Side-chain changes in a minibinder against protein adenylyltransferase

The target is protein adenylyltransferase: MSLYADVLEKRDDILRIAAGHGARTVRLFGSVVRGEETPESDIDLLVEFEPGRNLLDHVALVQDLENLLGRTVDVVTEGGLHWYIRDRIHREAVPL

The starting binder is: SEAQYRREYRALMAIAAETLAELPGTLTPDEILAEIFRRFERHAAENGWGEPALEMARNMLRL

The two are predicted to dock like this:
């Protein structure tokens, strides 16, 4: 089973956990959506948090998702990456 | 660069997780966030990371 299929199998759990930490949207990007993942690949998510959330919410979300998925998860926000790789992430990101 | 951004991001997340695990649960969120930033700032100085790394960290303190 591909990593992408594994993520999709847990989609409802991912979205429930994200909502519990104030995440409004969750999109998948990176090597997993490009079909380039290896057994060691991280899962990359683009997340939009509701106003008033802070880094502690972000860390808690990452920890819960890593526990659910059994591997490293990087969570990126729109404001955190605007001028680095924003265009590429927006082109490839897919909604969960 | 994206590679540098990812190094800085992962360092911030690691420092944040370590700080949460170490600090008493009685600290306020603002106190914890301030300590995370102080630790990241020290880490950035040790690695020669400049103001862009600190700006990234400040932006992430408040989402």
């Amino acid at each position: 089973m591909s990593l992408y299929a594994d993520v999709l199998e847990k989609r409802d759990d991912i979205l429930r956990i994200a909502a519990g930490h104030g995440a409004r949207t969750v999109r998948l990007f990176g090597s997993v959506v490009r079909g380039e993942e290896t057994p060691e690949s991280d899962i990359d998510l683009l997340v939009e948090f509701e106003p008033g959330r802070n880094l502690l919410d972000h860390v808690a979300l990452v920890q819960d998702l890593e526990n659910l998925l059994g591997r490293t998860v990087d969570v990126v926000t729109e404001g955190g990456l605007h001028w680095y790789i924003r265009d590429r992430i927006h082109r490839e990101a897919v909604p969960l | 660069s994206e590679a540098q951004y990812r190094r800085e991001y992962r360092a911030l997340m690691a420092i944040a997780a370590e700080t949460l695990a170490e600090l008493p649960g009685t600290l306020t969120p603002d106190e914890i966030l301030a300590e995370i930033f102080r630790r990241f700032e020290r880490h950035a100085a040790e690695n020669g990371w400049g103001e862009p790394a600190l700006e990234m960290a400040r932006n992430m303190l408040r989402l």

Every structure and binding outcome here is a prediction from a computed model, not a measurement.

Does changing the binder's Leu33 to Phe compromise recognition of the target? Yes, predicted recognition falls far below that of the starting design, our first baseline. Leu33, in helix 2, rests against the target's Asn54, Leu55 and Leu56. Phe reaches the same residues, but the binder's Leu12 and Ile32 lose their packing against target Leu55 and Leu56, respectively. The larger ring probably disturbs a close fit, and new contacts elsewhere do not compensate.

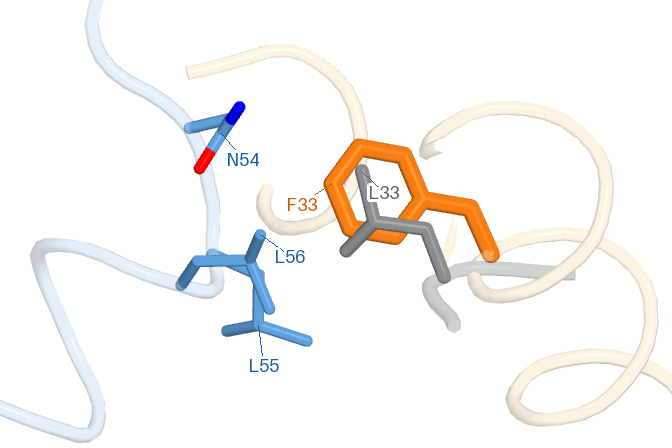
Leu33 (gray) to Phe (orange), with the target's Asn54, Leu55 and Leu56 in blue. These views use one predicted model apiece and draw its polar contacts as dashes; a bond that most other predictions lack is treated as absent in the text.

Say we change Arg10 to Ile in the binder. Gain, loss, or no real change in binding? A large predicted loss. From helix 1, Arg10 forms salt bridges with the target's Asp42 and Asp74. Ile, short and uncharged, finds no lasting contact. The binder's Arg6 picks up a bridge to Asp42, but this acidic patch apparently calls for both arginines.

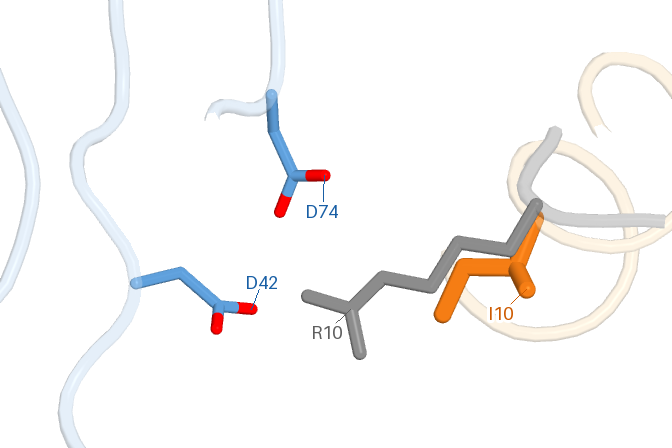
Arg10 to Ile, with the target's Asp42 and Asp74.

Should we prioritize Arg6 to Glu when choosing which binders to make? No, predicted binding falls. Arg6, a helical turn from Arg10, pairs with the target's Asp44 and Asp74, although it also lies near the target's positive Arg88. Glu gives up those salt bridges and puts a negative charge beside target Asp42 and Asp74, likely turning attraction into repulsion.

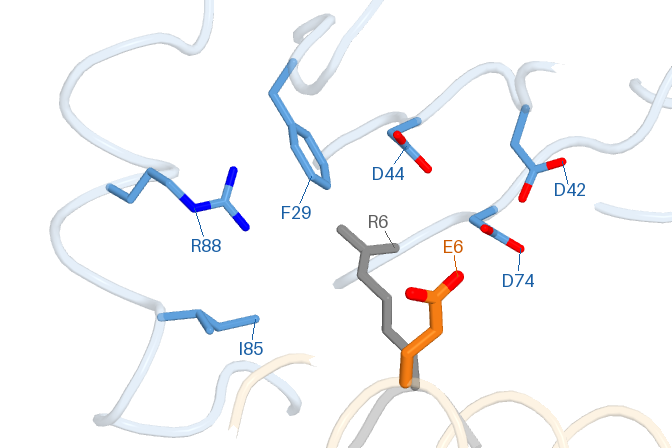
Arg6 to Glu, with target residues including Asp42, Asp44, Asp74 and Arg88.

In what direction, if any, does Leu63 to Phe move binding? Upward, in the prediction, and this mutant becomes the baseline. At the binder's C-terminus, Leu63 lies against the target's Phe49, Arg53, Asn54 and His58, with a backbone hydrogen bond to Arg53. Phe keeps all of this, reaches target Thr77 and adds a backbone bond to target Gly52, suggesting that the broad ring fills the site better. Elsewhere, the binder's Tyr5, Glu8 and Ile36 gain contacts. The backbone bond between binder Met60 and target Leu55 disappears, as in the preceding mutants, so losing it need not spoil a design.

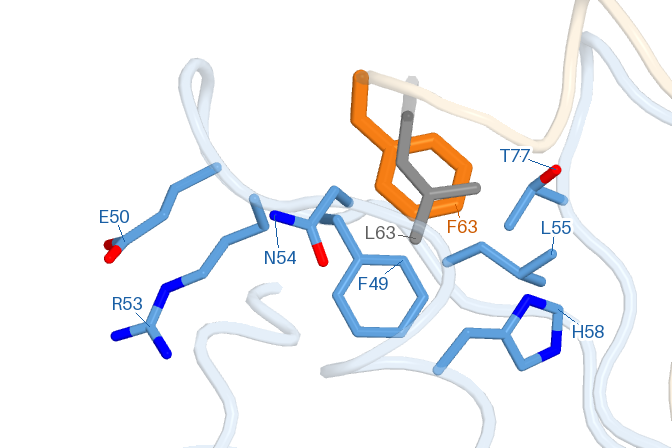
Leu63 to Phe, with target residues including Phe49, Arg53, Asn54, His58 and Thr77.

How does Arg10 to Glu affect the thermodynamic favourability of binding? It is predicted to go down. The salt bridges to the target's Asp42 and Asp74 give way to a carboxylate close to both acids. Since a hydrophobic and an acidic replacement each fare worse than Arg, positive charge seems to be what this position supplies.

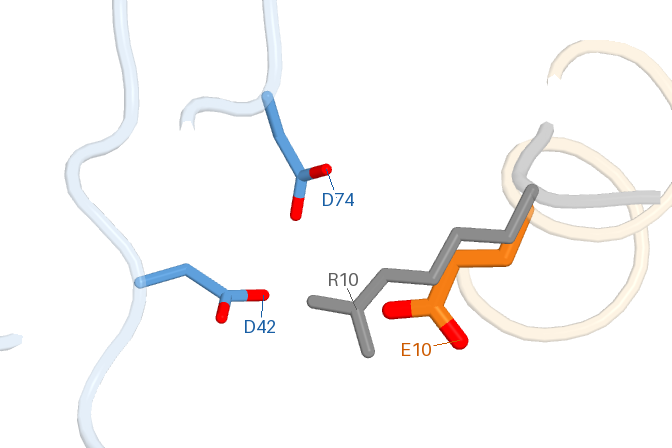
Arg10 to Glu, beside the target's Asp42 and Asp74.

Does Tyr9 to Asn compromise recognition? Yes, modelled recognition is weaker. Tyr9, in helix 1, lies along the target's Asp74 and Val75 and hydrogen-bonds to the Val75 backbone. Asn offers only a hydrogen bond to Asp74. A small polar side chain probably cannot replace the surface that a ring buries.

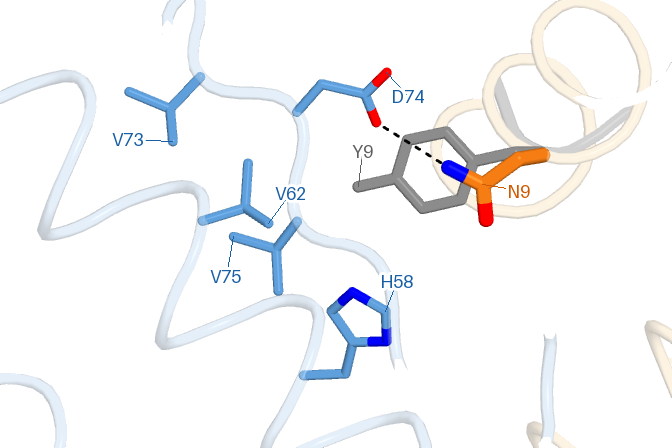
Tyr9 to Asn, with target residues including Asp74 and Val75.

Suppose we build Phe63 to Asp into the binder. Is that a gain, a loss, or no real change? A loss, and the computed drop is large. Asp touches and hydrogen-bonds to the target's Thr77 but forfeits the ring's other packing and the backbone bonds to target Gly52 and Arg53. The binder's Tyr5 also comes away from target Val76, Leu81 and His82. A bulky terminal residue may therefore help seat the whole binder.

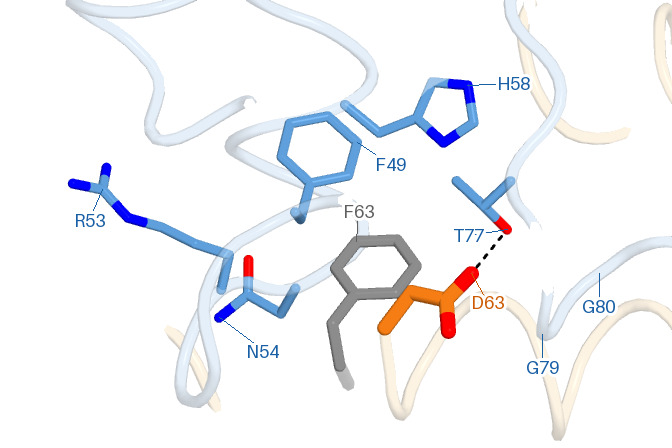
Phe63 to Asp, with target residues including Phe49, Arg53, His58 and Thr77.

Does Pro52 to Glu deserve priority among binders to make? Not particularly; predicted binding is about the same, and the baseline keeps Pro. This helix 3 residue only grazes the target's His82. Glu brushes target Trp83 and Tyr84 as well, but forms no firm interaction, as might be expected at the rim of an interface.

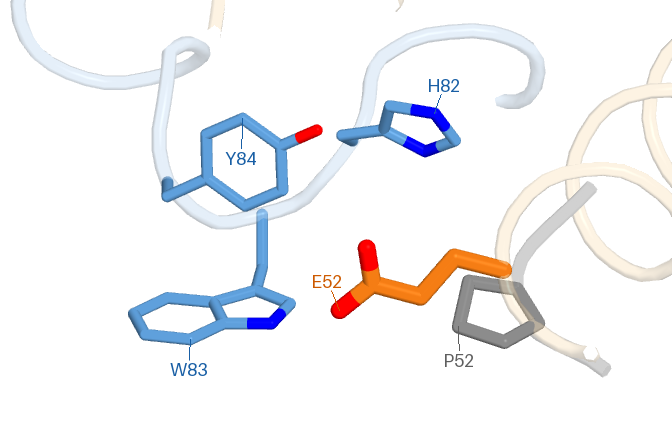
Pro52 to Glu, with the target's His82, Trp83 and Tyr84.

Which way, if any, does Phe63 to Tyr move binding? Predicted binding stays about where it is, so Phe remains. Tyr preserves the ring's packing and the backbone bonds and adds a hydrogen bond to the target's His58, while the binder's Ile36 and Met60 lose contact with target Leu55 and Gly80, respectively. The shared aromatic ring appears to matter more than the hydroxyl.

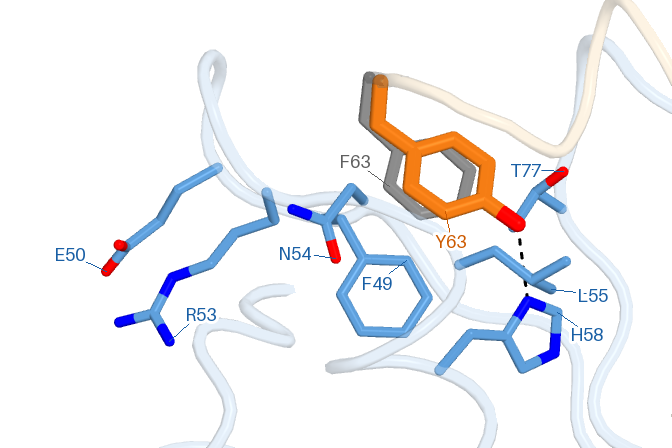
Phe63 to Tyr, with target residues including Phe49, Arg53, His58 and Thr77.

How is the favourability of binding affected by Glu2 to Tyr? It is essentially unaffected in the model, and Glu stays. Near the start of helix 1, Glu2 forms a salt bridge with the target's Arg88. Tyr instead leans on target Ile85 and Ile89, seemingly an even trade of charge pairing for hydrophobic contact.

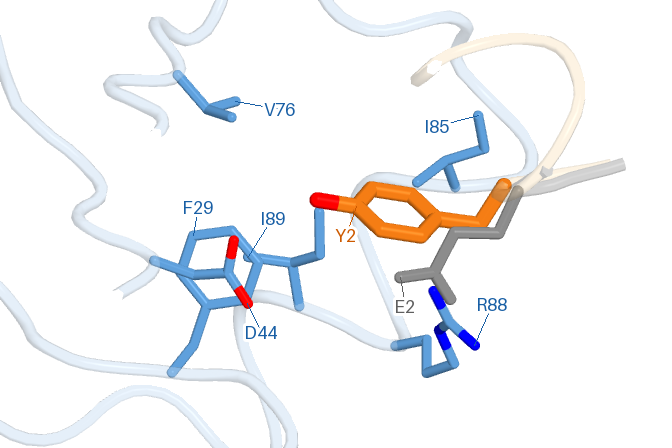
Glu2 to Tyr, with target residues including Ile85, Arg88 and Ile89.

Is recognition compromised by Leu20 to Val? No, predicted recognition is much the same, and the baseline stands. Leu20, in helix 1, meets the target's Leu56, which the shorter Val hardly reaches. That particular contact seems to contribute little.

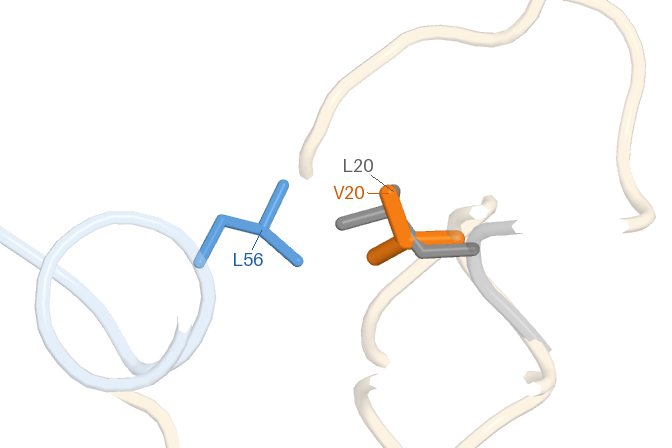
Leu20 to Val, with the target's Leu56.

Say we change Leu33 to Arg. Gain, loss, or no real change? A large loss in predicted binding. Arg makes no stable contact where Leu fits against the target's Asn54, Leu55 and Leu56. The binder's Ile32 also loses target Leu56, and its Met13 and Glu8 lose contacts with target Val62 and His82. A long, charged side chain presumably suits this greasy patch poorly, and the earlier Phe mutant suggests that shape matters too.

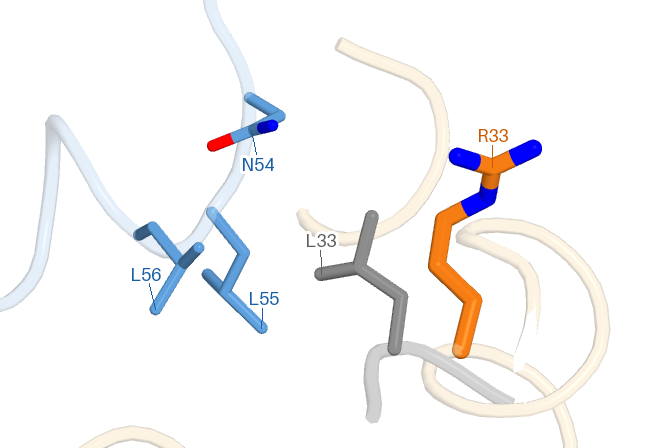
Leu33 to Arg, with the target's Asn54, Leu55 and Leu56.

Should we prioritize Tyr5 to Trp? Yes, predicted binding rises, and Trp5 joins Phe63 in the baseline. Tyr5, in helix 1, nestles among the target's Val76, Leu81, His82 and Ile85. Trp keeps those partners and adds a hydrogen bond to the backbone of target Gly80. The indole offers both a wide nonpolar face and an NH donor, a likely match for a largely hydrophobic site with a backbone carbonyl within reach.

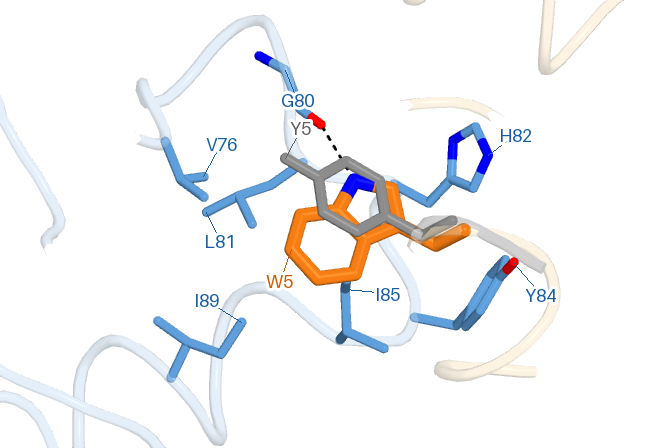
Tyr5 to Trp, with target residues including Val76, Gly80, Leu81, His82 and Ile85.

In what direction, if any, does Ala16 to Met move binding? Sharply downward, by prediction. Ala16, in helix 1, sits against the target's Leu55, and Met extends to Val59 as well. Other contacts rearrange: some form, but binder Leu12 loses target Leu55, binder Tyr9 loses its packing with target Val75, and binder Ser1 loses its hydrogen bond to target Tyr84. The likely reading is that the gap suits a methyl group, and extra bulk displaces the helix.

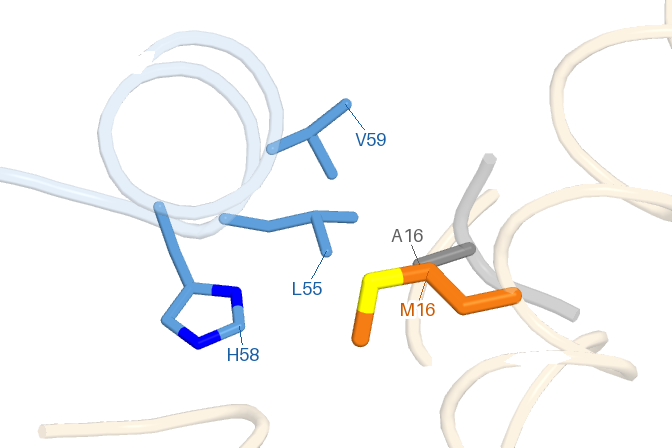
Ala16 to Met, with the target's Leu55, His58 and Val59.

What does Tyr9 to His do to the favourability of binding? The computed favourability goes up, and His9 is carried into the baseline. His gives up Tyr's contacts with the target's Asp74 and Val75, including the hydrogen bond, and settles against target Val76 and Gly80. Taken with the Asn mutant, this suggests that ring packing matters more here than hydrogen bonding. The contacts alone do not explain why His beats Tyr.

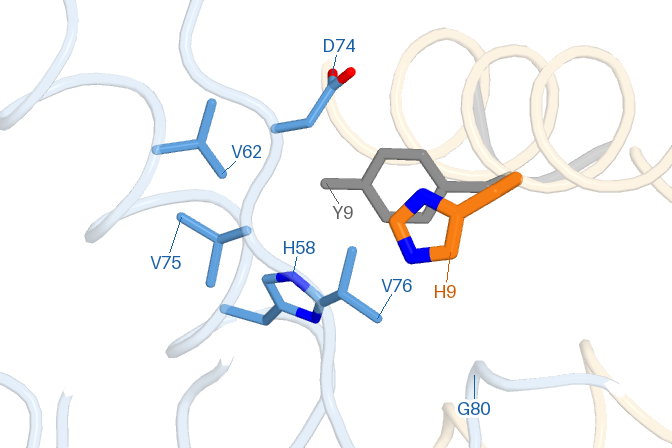
Tyr9 to His, with target residues including Asp74, Val75, Val76 and Gly80.

With Trp5 and His9 now in the binder, does Glu2 to Tyr compromise recognition? No, predicted recognition is about the same, and Glu is retained. Tyr replaces the salt bridge to the target's Arg88 with packing against that residue and target Ile85. Either kind of contact appears to serve in this setting too.

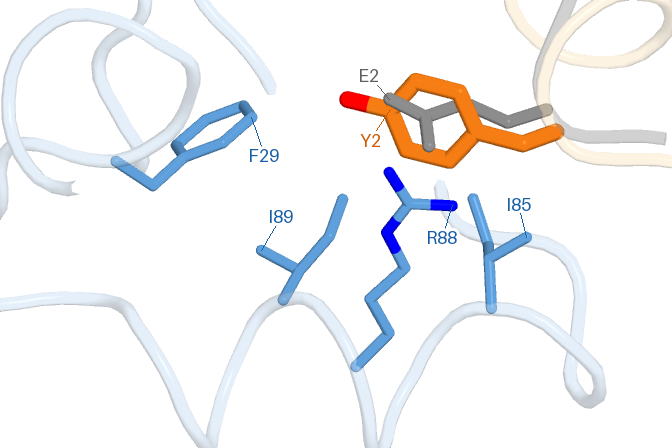
Glu2 to Tyr, with the target's Phe29, Ile85, Arg88 and Ile89.

Suppose we introduce Ala53 to Pro. Gain, loss, or no real change? No real change is predicted, so Ala stays. Both residues merely skim the target's His82 from helix 3. Proline often disrupts a helix, but it may be tolerated here because the position lies near the helix's beginning.

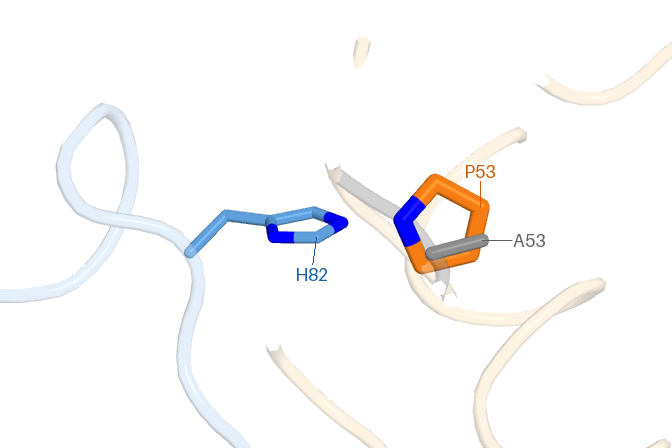
Ala53 to Pro, with the target's His82.

The best design combines Leu63 to Phe, Tyr5 to Trp and Tyr9 to His. Its interface is modelled with confidence, and it is predicted to bind far better than the starting binder.

Its sequence is: SEAQWRREHRALMAIAAETLAELPGTLTPDEILAEIFRRFERHAAENGWGEPALEMARNMLRF

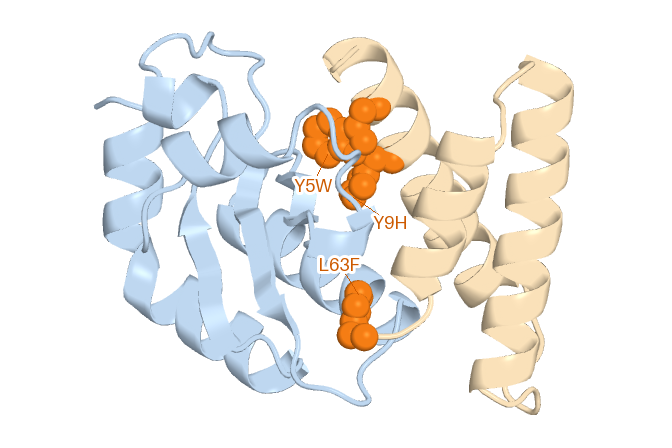
The final complex, with the target in pale blue, the binder in pale orange and the changed side chains Trp5, His9 and Phe63 as orange spheres.

Against this target, the predictions favor rings at three binder positions. Trp5 fits among the target's Val76, Leu81, His82 and Ile85 and bonds to the Gly80 backbone. His9 lies against target Val76 and Gly80, and Phe or Tyr at position 63 fills the site around target Phe49, His58 and Thr77. They also favor arginines at binder positions 6 and 10, facing the target's Asp42, Asp44 and Asp74, and a snug fit around target Leu55, with Leu at binder position 33 and a small Ala at 16.

Binder positions 2, 20, 52 and 53 tolerate the changes tried. The predictions argue against acids at 6, 10 or 63, removing the charge at 10, a small polar residue such as Asn at 9, extra bulk at 16, and a larger or charged side chain at 33.